The target is an AraC family transcriptional regulator from Anaerolineae.

Target sequence: MFPCEIKHFPARPTLSIRFRAPAQDLSKHFGRAYTTILNYVEELGGSCAGPAFAIYHNLDMQNMDIEAGFPVAHPLPPRSEIRAGEIAGGTFAVCHYTGPYDQLAPAYDALSQFAVKQGYQPGNIAYEWYLNGPETPVEELKTDISFPVTRLVTEKA

Starting binder sequence: NKERLGQYSTFISMALAFGMPKKAEKLFKEFVEVFNEAVEEGEDVKEVKKELEFLQKRVIEALRQ

Here is the predicted structure of the unmutated complex.
């Protein structure tokens, strides 16, 4: 059972690193990106405003286009590879998943079906939010997955 | 190969969710290649084979729409 809901969010400022990597190398790139951003936020005397996130900008397993980051309470300046940006506000379909990362496929399937059932079309971007740390036992990992969605509009072709 | 197979399953499901059946088909063909490698290496693929059959049906259905 995958708890799903439709949620509305304001725009959320972020710090992130965008990188290209084959899918098998993603974990080391995530680790480096998150450590780099956290060190910068600590250097600025602040803290992040929410959990680590990843944005999957494409589905090319040999050359993934990934944005790894953290929301921040207020916009902060970019530095080196760290980009200052935002997650656009709007309507999202969200699924609250608990379990190993390699079993996420059914959660994406459930979220897609839920969104359509609620009268929405998913966009072509996936967000993953890592709610607890990597030291967490794999069966207790908590991950929110989300799509930006738009209302399905019935139009004559 | 278990991690790779899980990654492929997830990205196939994402492609289907985004209404990209041709992308899902391409990913599924790559998934089959990794599955065959796992079989050749003597890995236990019983559960992954069920996943493969499920995803095949979903990709075929999506291509027909």
């Amino acid at each position: 059972m995958f708890p799903c809901e439709i949620k509305h969010f304001p725009a959320r400022p972020t710090l992130s690193i965008r990188f290209r990597a084959p899918a098998q190398d993603l974990s080391k790139h995530f680790g480096r990106a998150y450590t780099t951003i956290l060190n910068y936020v600590e250097e600025l005397g602040g803290s992040c405003a929410g959990p680590a996130f990843a944005i999957y900008h494409n589905l090319d397993m040999q050359n993934m286009d990934i944005e790894a980051g953290f929301p921040v309470a207020h916009p902060l300046p970019p530095r080196s590879e760290i980009r200052a940006g935002e997650i656009a506000g709007g309507t999202f379909a969200v699924c609250h998943y608990t379990g190993p990362y390699d079993q996420l496929a059914p959660a994406y399937d459930a979220l897609s079906q839920f969104a359509v059932k609620q009268g929405y079309q998913p966009g072509n971007i996936a967000y993953e939010w890592y709610l607890n740390g990597p030291e967490t036992p794999v069966e207790e990992l908590k991950t929110d997955i989300s799509f930006p969605v738009t209302r399905l509009v019935t139009e004559k072709a | 190969n278990k991690e790779r197979l899980g990654q492929y399953s997830t990205f196939i499901s994402m492609a289907l969710a985004f209404g990209m059946p041709k992308k899902a088909e391409k990913l599924f063909k790559e998934f089959v290649e990794v599955f065959n490698e796992a079989v050749e290496e003597g890995e236990d693929v019983k559960e992954v084979k069920k996943e493969l059959e499920f995803l095949q049906k979903r990709v075929i259905e999506a291509l027909r729409q």

Nothing here is measured: every structure and every effect on binding is a computed prediction.

## Variant 1: Glu51→Tyr

Glu51→Tyr vs. the starting design: predicted to be stronger. On the binder's third helix, Glu51 only grazes the target's Ala105, whereas tyrosine lies against both Ala105 and Pro106. A flat ring probably suits this nonpolar patch better than a carboxylate does. Binder Ser13 also gains a hydrogen bond to the Ala105 backbone, while binder Gln7 shifts from target Ala23 to Met61. This variant becomes the baseline, the design that later swaps build on.

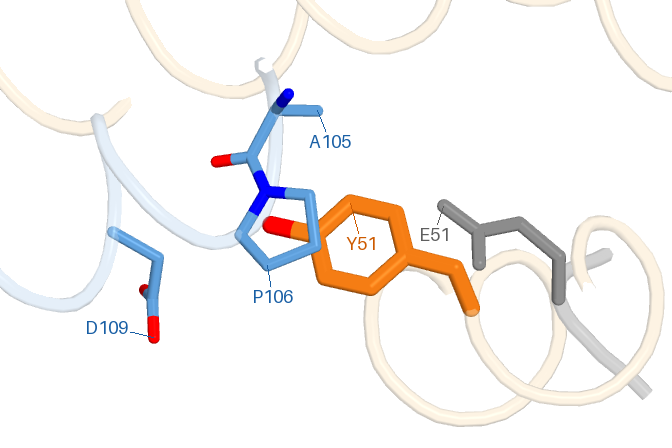
Glu51→Tyr beside target Ala105, Pro106 and Asp109, with the old side chain gray, the new one orange and target residues blue. These views use one predicted model apiece and draw its polar contacts as dashes; some don't hold up in repeat predictions, and the text doesn't count them.

## Variant 2: Ser9→Ile

One would expect the Ser9→Ile variant, compared with the baseline, to bind the target far more weakly. Isoleucine presses against target Ala105, which this first-helix serine hardly reaches, but binder Ser13 and Tyr51 lose their hydrogen bond and packing with that same alanine. A side chain that branches so close to the backbone may push its neighbors out of place. Ser9 stays.

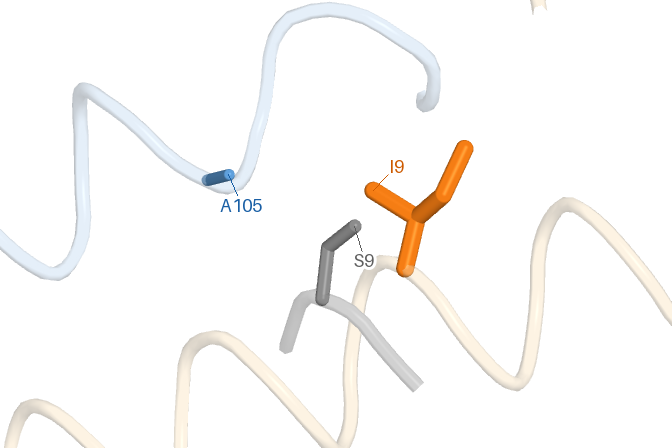
Ser9→Ile beside target Ala105.

## Variant 3: Gln7→Met

The Gln7→Met variant is likely to bind the target about as well as the baseline. Gln7, on the first helix, rests on target Met61, and methionine reaches Leu26, Tyr56 and Met64 as well. The wider nonpolar contact looks attractive but brings no clear predicted gain, so the swap is not kept.

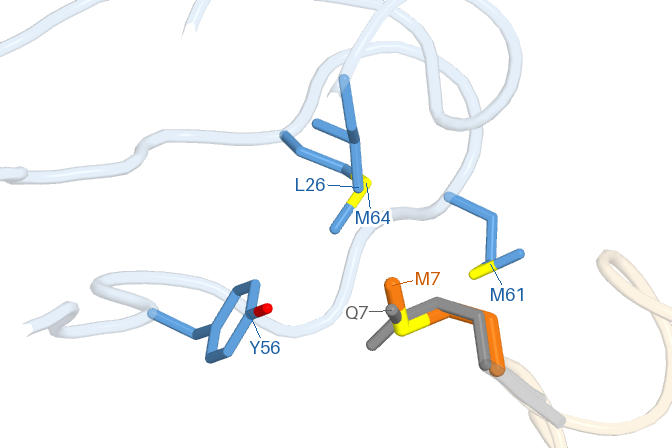
Gln7→Met among target Leu26, Tyr56, Met61 and Met64.

## Variant 4: Ser13→Glu

If we introduce Ser13→Glu, what the prediction shows is much tighter binding. This first-helix position gives up its hydrogen bond to the backbone of target Ala105, stays in contact with that residue and extends to Asp109. Binder Leu27 also meets target Leu59. Two negative charges now sit close together, so the contacts do not readily explain the gain, though glutamate's longer, helix-friendly chain may help. Glu13 joins the baseline.

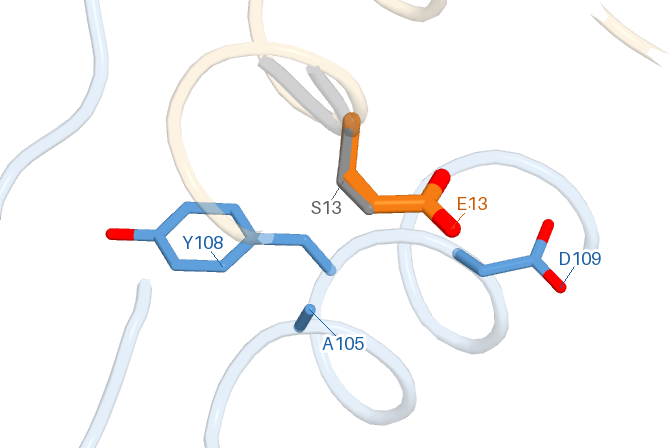
Ser13→Glu near target Ala105, Tyr108 and Asp109.

## Variant 5: Leu27→Ile

Leu27→Ile vs. the baseline: equivalent in predicted affinity. From the second helix, isoleucine keeps leucine's contact with target Leu59 and adds Met61. Binder Gln7 meanwhile leaves Met61 and Met64 for a hydrogen bond to the backbone of target Ala23. The contacts seem to be reshuffled with no net benefit, and Leu27 remains.

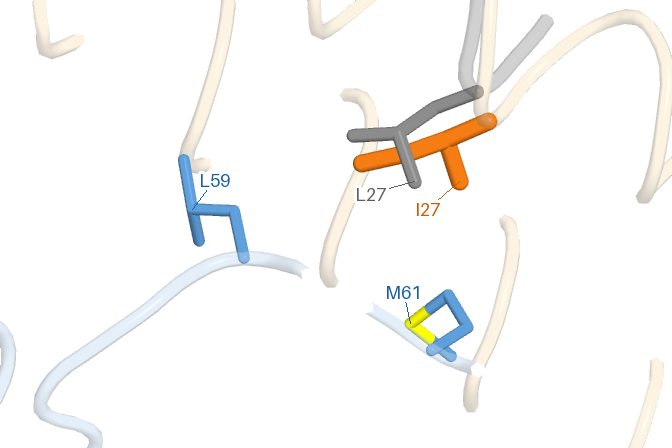
Leu27→Ile beside target Leu59 and Met61.

## Variant 6: Lys23→Arg/Arg58→Lys

One would expect the Lys23→Arg/Arg58→Lys variant, compared with the baseline, to bind the target more tightly. On the second helix, Arg23 leans on target Leu59 as lysine does and adds a hydrogen bond to its backbone. On the third, Lys58 preserves the salt bridge with target Asp109. Binder Tyr8 also gains a hydrogen bond to target Gln62, and binder Phe18 touches Leu59. Arginine's branched tip is well suited to backbone carbonyls, but neither swap is tested alone. Both are carried forward.

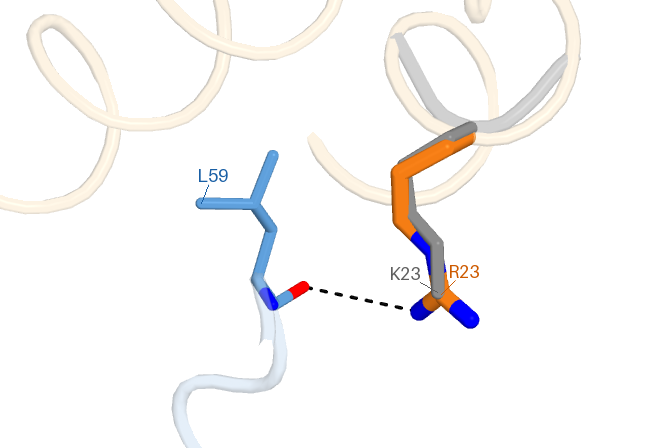
Lys23→Arg beside target Leu59.

## Variant 7: Phe18→Tyr/Phe54→Arg

The Phe18→Tyr/Phe54→Arg variant is likely to bind the target far less avidly than the baseline, and its placement is too uncertain to read contacts from. In the baseline, binder Phe18 nestles among target Leu59, Phe147 and the loop from Gly123 to Ala126, while binder Phe54 lies against Asp109. An added hydroxyl may not fit the first site, or the second may need its ring. The swaps cannot be separated, and both are dropped.

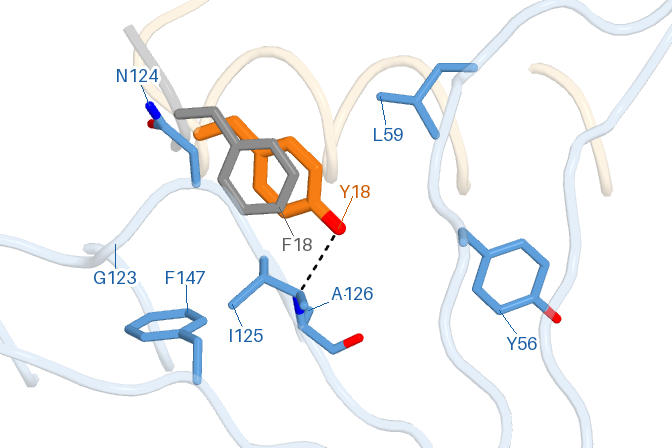
Phe18→Tyr among target Tyr56, Leu59, Gly123 to Ala126 and Phe147.

## Variant 8: Gly6→Ala

If we introduce Gly6→Ala, we can expect looser binding. The new methyl group on the first helix meets target Asp102, which glycine only brushes. However, binder Lys2 loses its packing against Asp102, and binder Tyr8 loses its hydrogen bond to target Gln62. Alanine usually stabilizes a helix, but here even a methyl may nudge the helix out of position. Gly6 is retained.

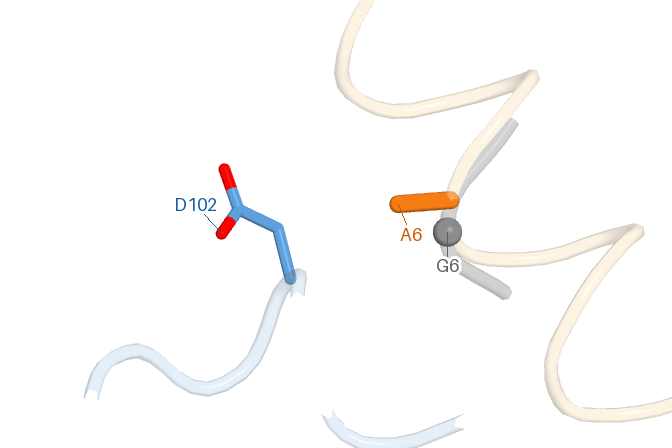
Gly6→Ala beside target Asp102.

## Variant 9: Phe18→Met/Arg23→Ser

Phe18→Met/Arg23→Ser vs. the baseline: weaker in the prediction. Binder Met18 still touches target Asn124, Ile125 and Ala126, but not Leu59, Gly123 or Phe147. Binder Ser23 makes no lasting contact, giving up arginine's packing and hydrogen bond at Leu59. Both swaps loosen the hold on that leucine, so either could be responsible. Neither is kept.

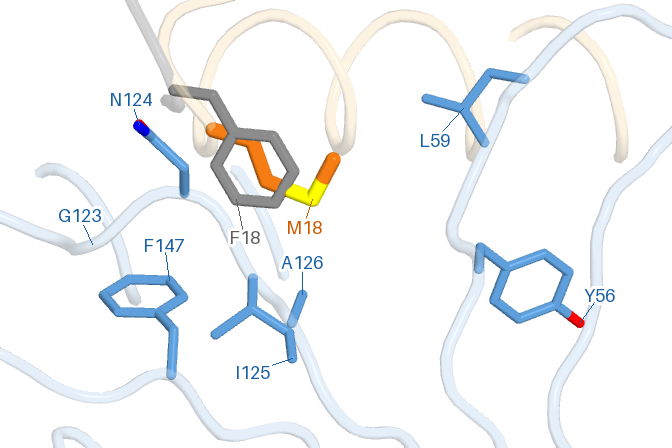
Phe18→Met among target Tyr56, Leu59, Gly123 to Ala126 and Phe147.

## Variant 10: Gln7→Met

One would expect the Gln7→Met variant, now built on a baseline with Glu13, Arg23 and Lys58, to bind the target just as tightly as that baseline. Binder Gln7 already touches target Met61 and Met64, and methionine adds Leu26. Extra nonpolar contact here again seems to count for little, and glutamine stays.

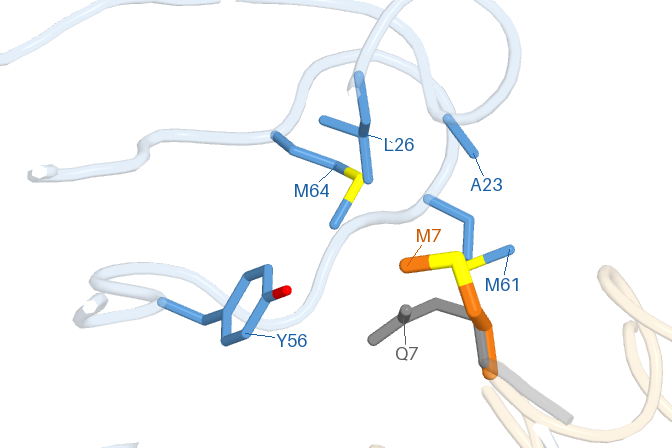
Gln7→Met among target Ala23, Leu26, Tyr56, Met61 and Met64.

## Variant 11: Lys2→Phe/Ala17→Arg

The Lys2→Phe/Ala17→Arg variant is likely to bind the target far less avidly than the baseline, with no reliable binding arrangement emerging. Phenylalanine cannot form the salt bridge that binder Lys2 makes with target Asp102. Further along the first helix, arginine puts a long, charged chain where a small alanine sits against target Phe147. Lost charge pairing, crowding or both could be at fault. The baseline is unchanged.

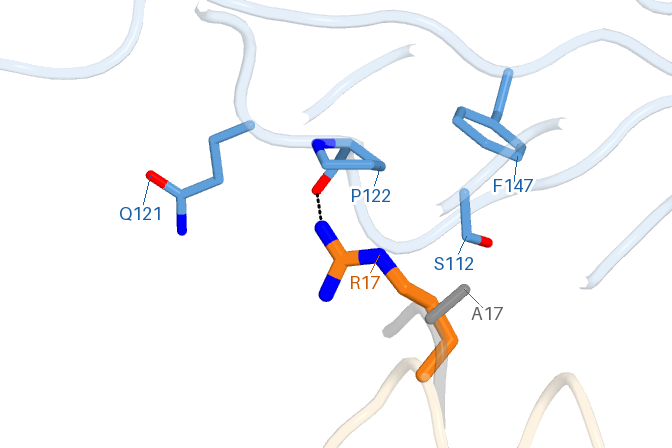
Ala17→Arg near target Ser112, Gln121, Pro122 and Phe147.

## Variant 12: Leu27→Tyr

If we introduce Leu27→Tyr, the model shows steady binding. Tyrosine trades leucine's packing against target Leu59 for packing against Met61, and hydrogen-bonds to the backbone of both. Binder Tyr8, however, loses its hydrogen bond to target Gln62. Together with the isoleucine result, this suggests that binder position 27 is permissive. Leucine is kept.

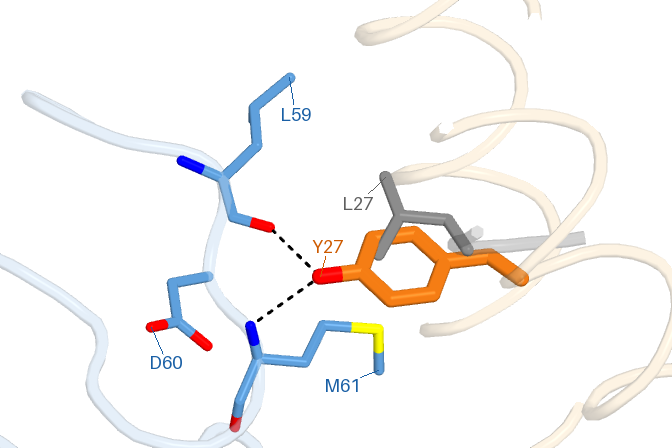
Leu27→Tyr beside target Leu59, Asp60 and Met61.

## Variant 13: Phe54→Asn

Phe54→Asn vs. the baseline: predicted to be far weaker. The phenylalanine ring on the third helix rests against target Asp109, while the smaller, polar asparagine holds no consistent contact. Binder Tyr51 also slips off target Pro106. The ring probably braces this part of the interface, and its loss could also account for the Phe18→Tyr/Phe54→Arg result. Phe54 stays.

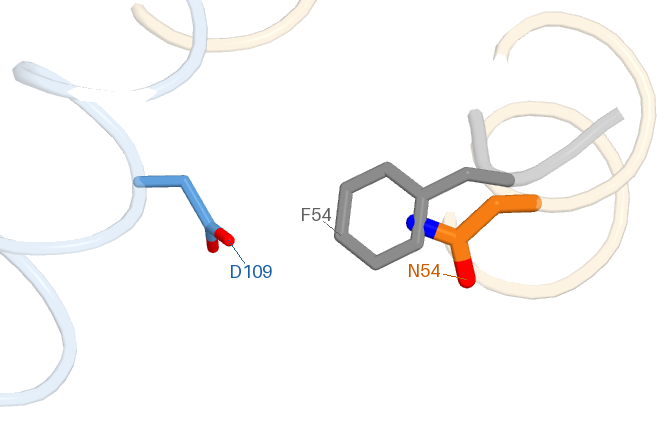
Phe54→Asn beside target Asp109.

## Variant 14: Glu13→Asp

One would expect the Glu13→Asp variant, compared with the baseline, to bind the target much more weakly. Aspartate still touches target Ala105 and keeps a negative charge near Asp109, but no longer packs against it. Binder Lys2 loses its salt bridge with target Asp102, and binder Phe18 loses target Leu59. Because the charge is the same, glutamate's advantage probably lies in its reach and its greater preference for helices. Glu13 remains.

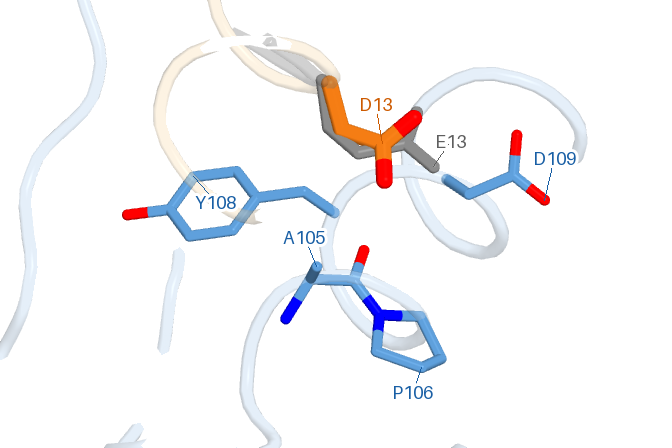
Glu13→Asp near target Ala105, Pro106, Tyr108 and Asp109.

## Variant 15: Phe11→Trp

The Phe11→Trp variant is likely to bind the target far less avidly than the baseline, and it cannot be placed on the target with confidence. Phe11, on the first helix, fits among target Tyr56, Leu59, Met61 and Met64. Tryptophan's double ring is presumably too large for this hydrophobic pocket. The swap is discarded.

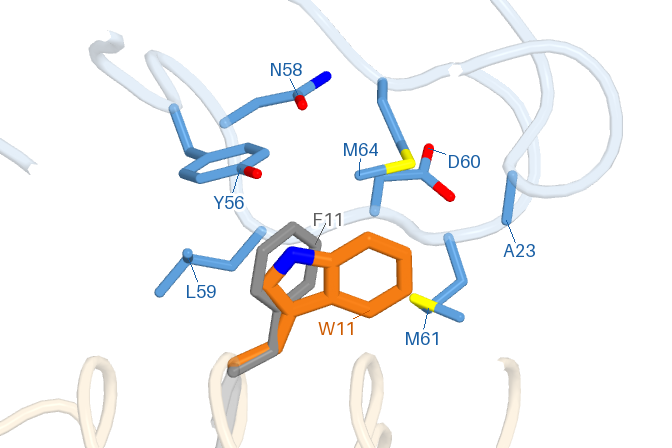
Phe11→Trp, with the variant laid onto the earlier design's pose, among target Ala23, Tyr56, Asn58 to Met61 and Met64.

## Variant 16: Gln7→Glu

If we introduce Gln7→Glu, the predicted result is looser binding. Glutamate keeps the contact with target Met61 but loses Met64, and binder Lys2 lets go of target Asp102. Since neutral glutamine and methionine fare alike here, the likely problem is a negative charge beside nonpolar side chains. Gln7 is retained.

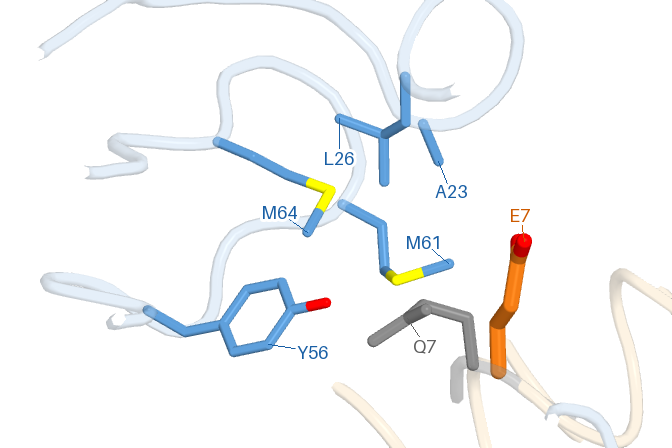
Gln7→Glu among target Ala23, Leu26, Tyr56, Met61 and Met64.

## Variant 17: Ser9→Met/Thr10→Ser

Ser9→Met/Thr10→Ser vs. the baseline: stronger, by prediction. Binder Met9 only skims target Asp102 and Ala105. Ser10 keeps threonine's contact with target Tyr108 but not its hydrogen bond to the Ala105 backbone, and binder Glu13 now reaches Tyr108 too. A smaller residue at 10 may let the helix settle closer, and flexible methionine may avoid the crowding suspected with isoleucine at 9. Neither swap can be credited alone, and both enter the baseline.

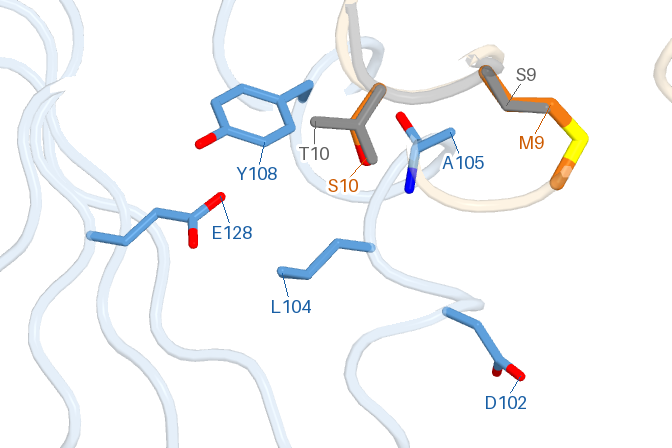
Ser9→Met/Thr10→Ser near target Asp102, Leu104, Ala105, Tyr108 and Glu128.

## Variant 18: Ser10→Tyr/Glu13→Leu

One would expect the Ser10→Tyr/Glu13→Leu variant, compared with the baseline, to bind the target far more weakly, and the model finds no trustworthy fit for it. Tyrosine puts a large ring where a small binder serine meets target Tyr108. Leucine replaces the glutamate that spans target Ala105, Tyr108 and Asp109. Crowding at position 10 is plausible, but leucine could also be to blame. Both swaps are dropped.

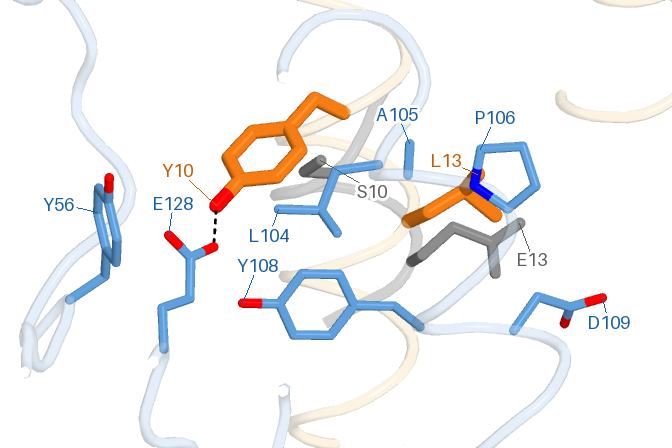
Ser10→Tyr/Glu13→Leu near target Tyr56, Leu104 to Pro106, Tyr108, Asp109 and Glu128.

## Variant 19: Phe11→Leu

The Phe11→Leu variant is likely to bind the target about as well as the baseline. Leucine touches the same target residues as phenylalanine: Tyr56, Leu59, Met61 and Met64. Set beside the tryptophan result, this suggests that the pocket wants a hydrophobic side chain of limited size, aromatic or not. Phe11 stays.

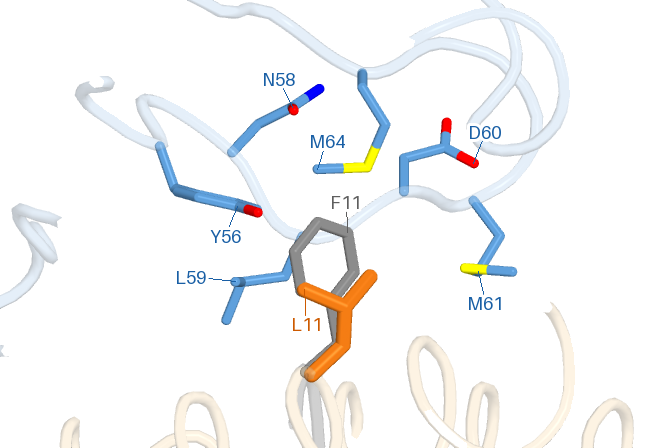
Phe11→Leu among target Tyr56, Asn58 to Met61 and Met64.

## What this target wants

The best design is variant 17, which carries Ser9→Met/Thr10→Ser/Ser13→Glu/Lys23→Arg/Glu51→Tyr/Arg58→Lys. It is predicted to bind far more tightly than the starting design, with a confidently modelled interface.

Final binder sequence: NKERLGQYMSFIEMALAFGMPKRAEKLFKEFVEVFNEAVEEGEDVKEVKKYLEFLQKKVIEALRQ

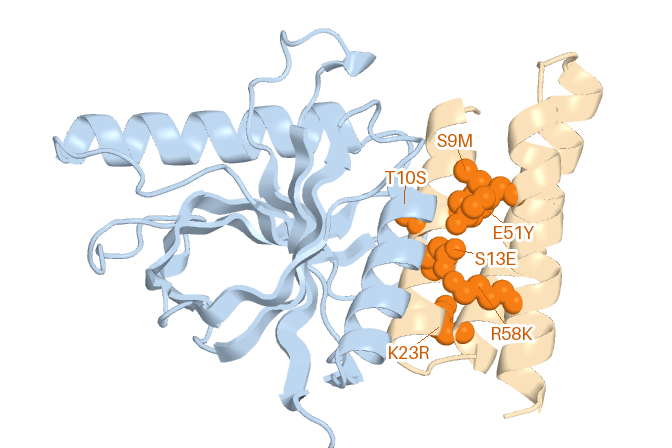
The final complex, with the target pale blue, the binder pale orange and the side chains that differ from the start as orange spheres.

The predictions favor a hydrophobic face on the binder's first helix. Position 11 suits phenylalanine or leucine in the pocket by target Tyr56, Leu59, Met61 and Met64. Binder Met14, never swapped, bridges target Tyr56, Leu59 and Tyr108. Binder Ala17 and Phe18 cover target Phe147 and, through the ring, the nearby loop, although both are tested only in paired swaps.

Along the target helix bearing Ala105 to Asp109, the predictions favor glutamate at binder position 13, aromatic rings at 51 and 54, and methionine at 9 together with a small serine at 10. The best design also has a positive charge at 58 facing target Asp109, and arginine at 23 bonding to the backbone of target Leu59. Binder positions 7 and 27 are more forgiving, and extra contacts there bring no clear predicted gain.

The predictions argue against tryptophan at binder position 11, isoleucine at 9, even a methyl group at 6, a negative charge at 7, a shorter acid at 13 and a small polar residue at 54. They favor side chains that fit the available space without dislodging their neighbors.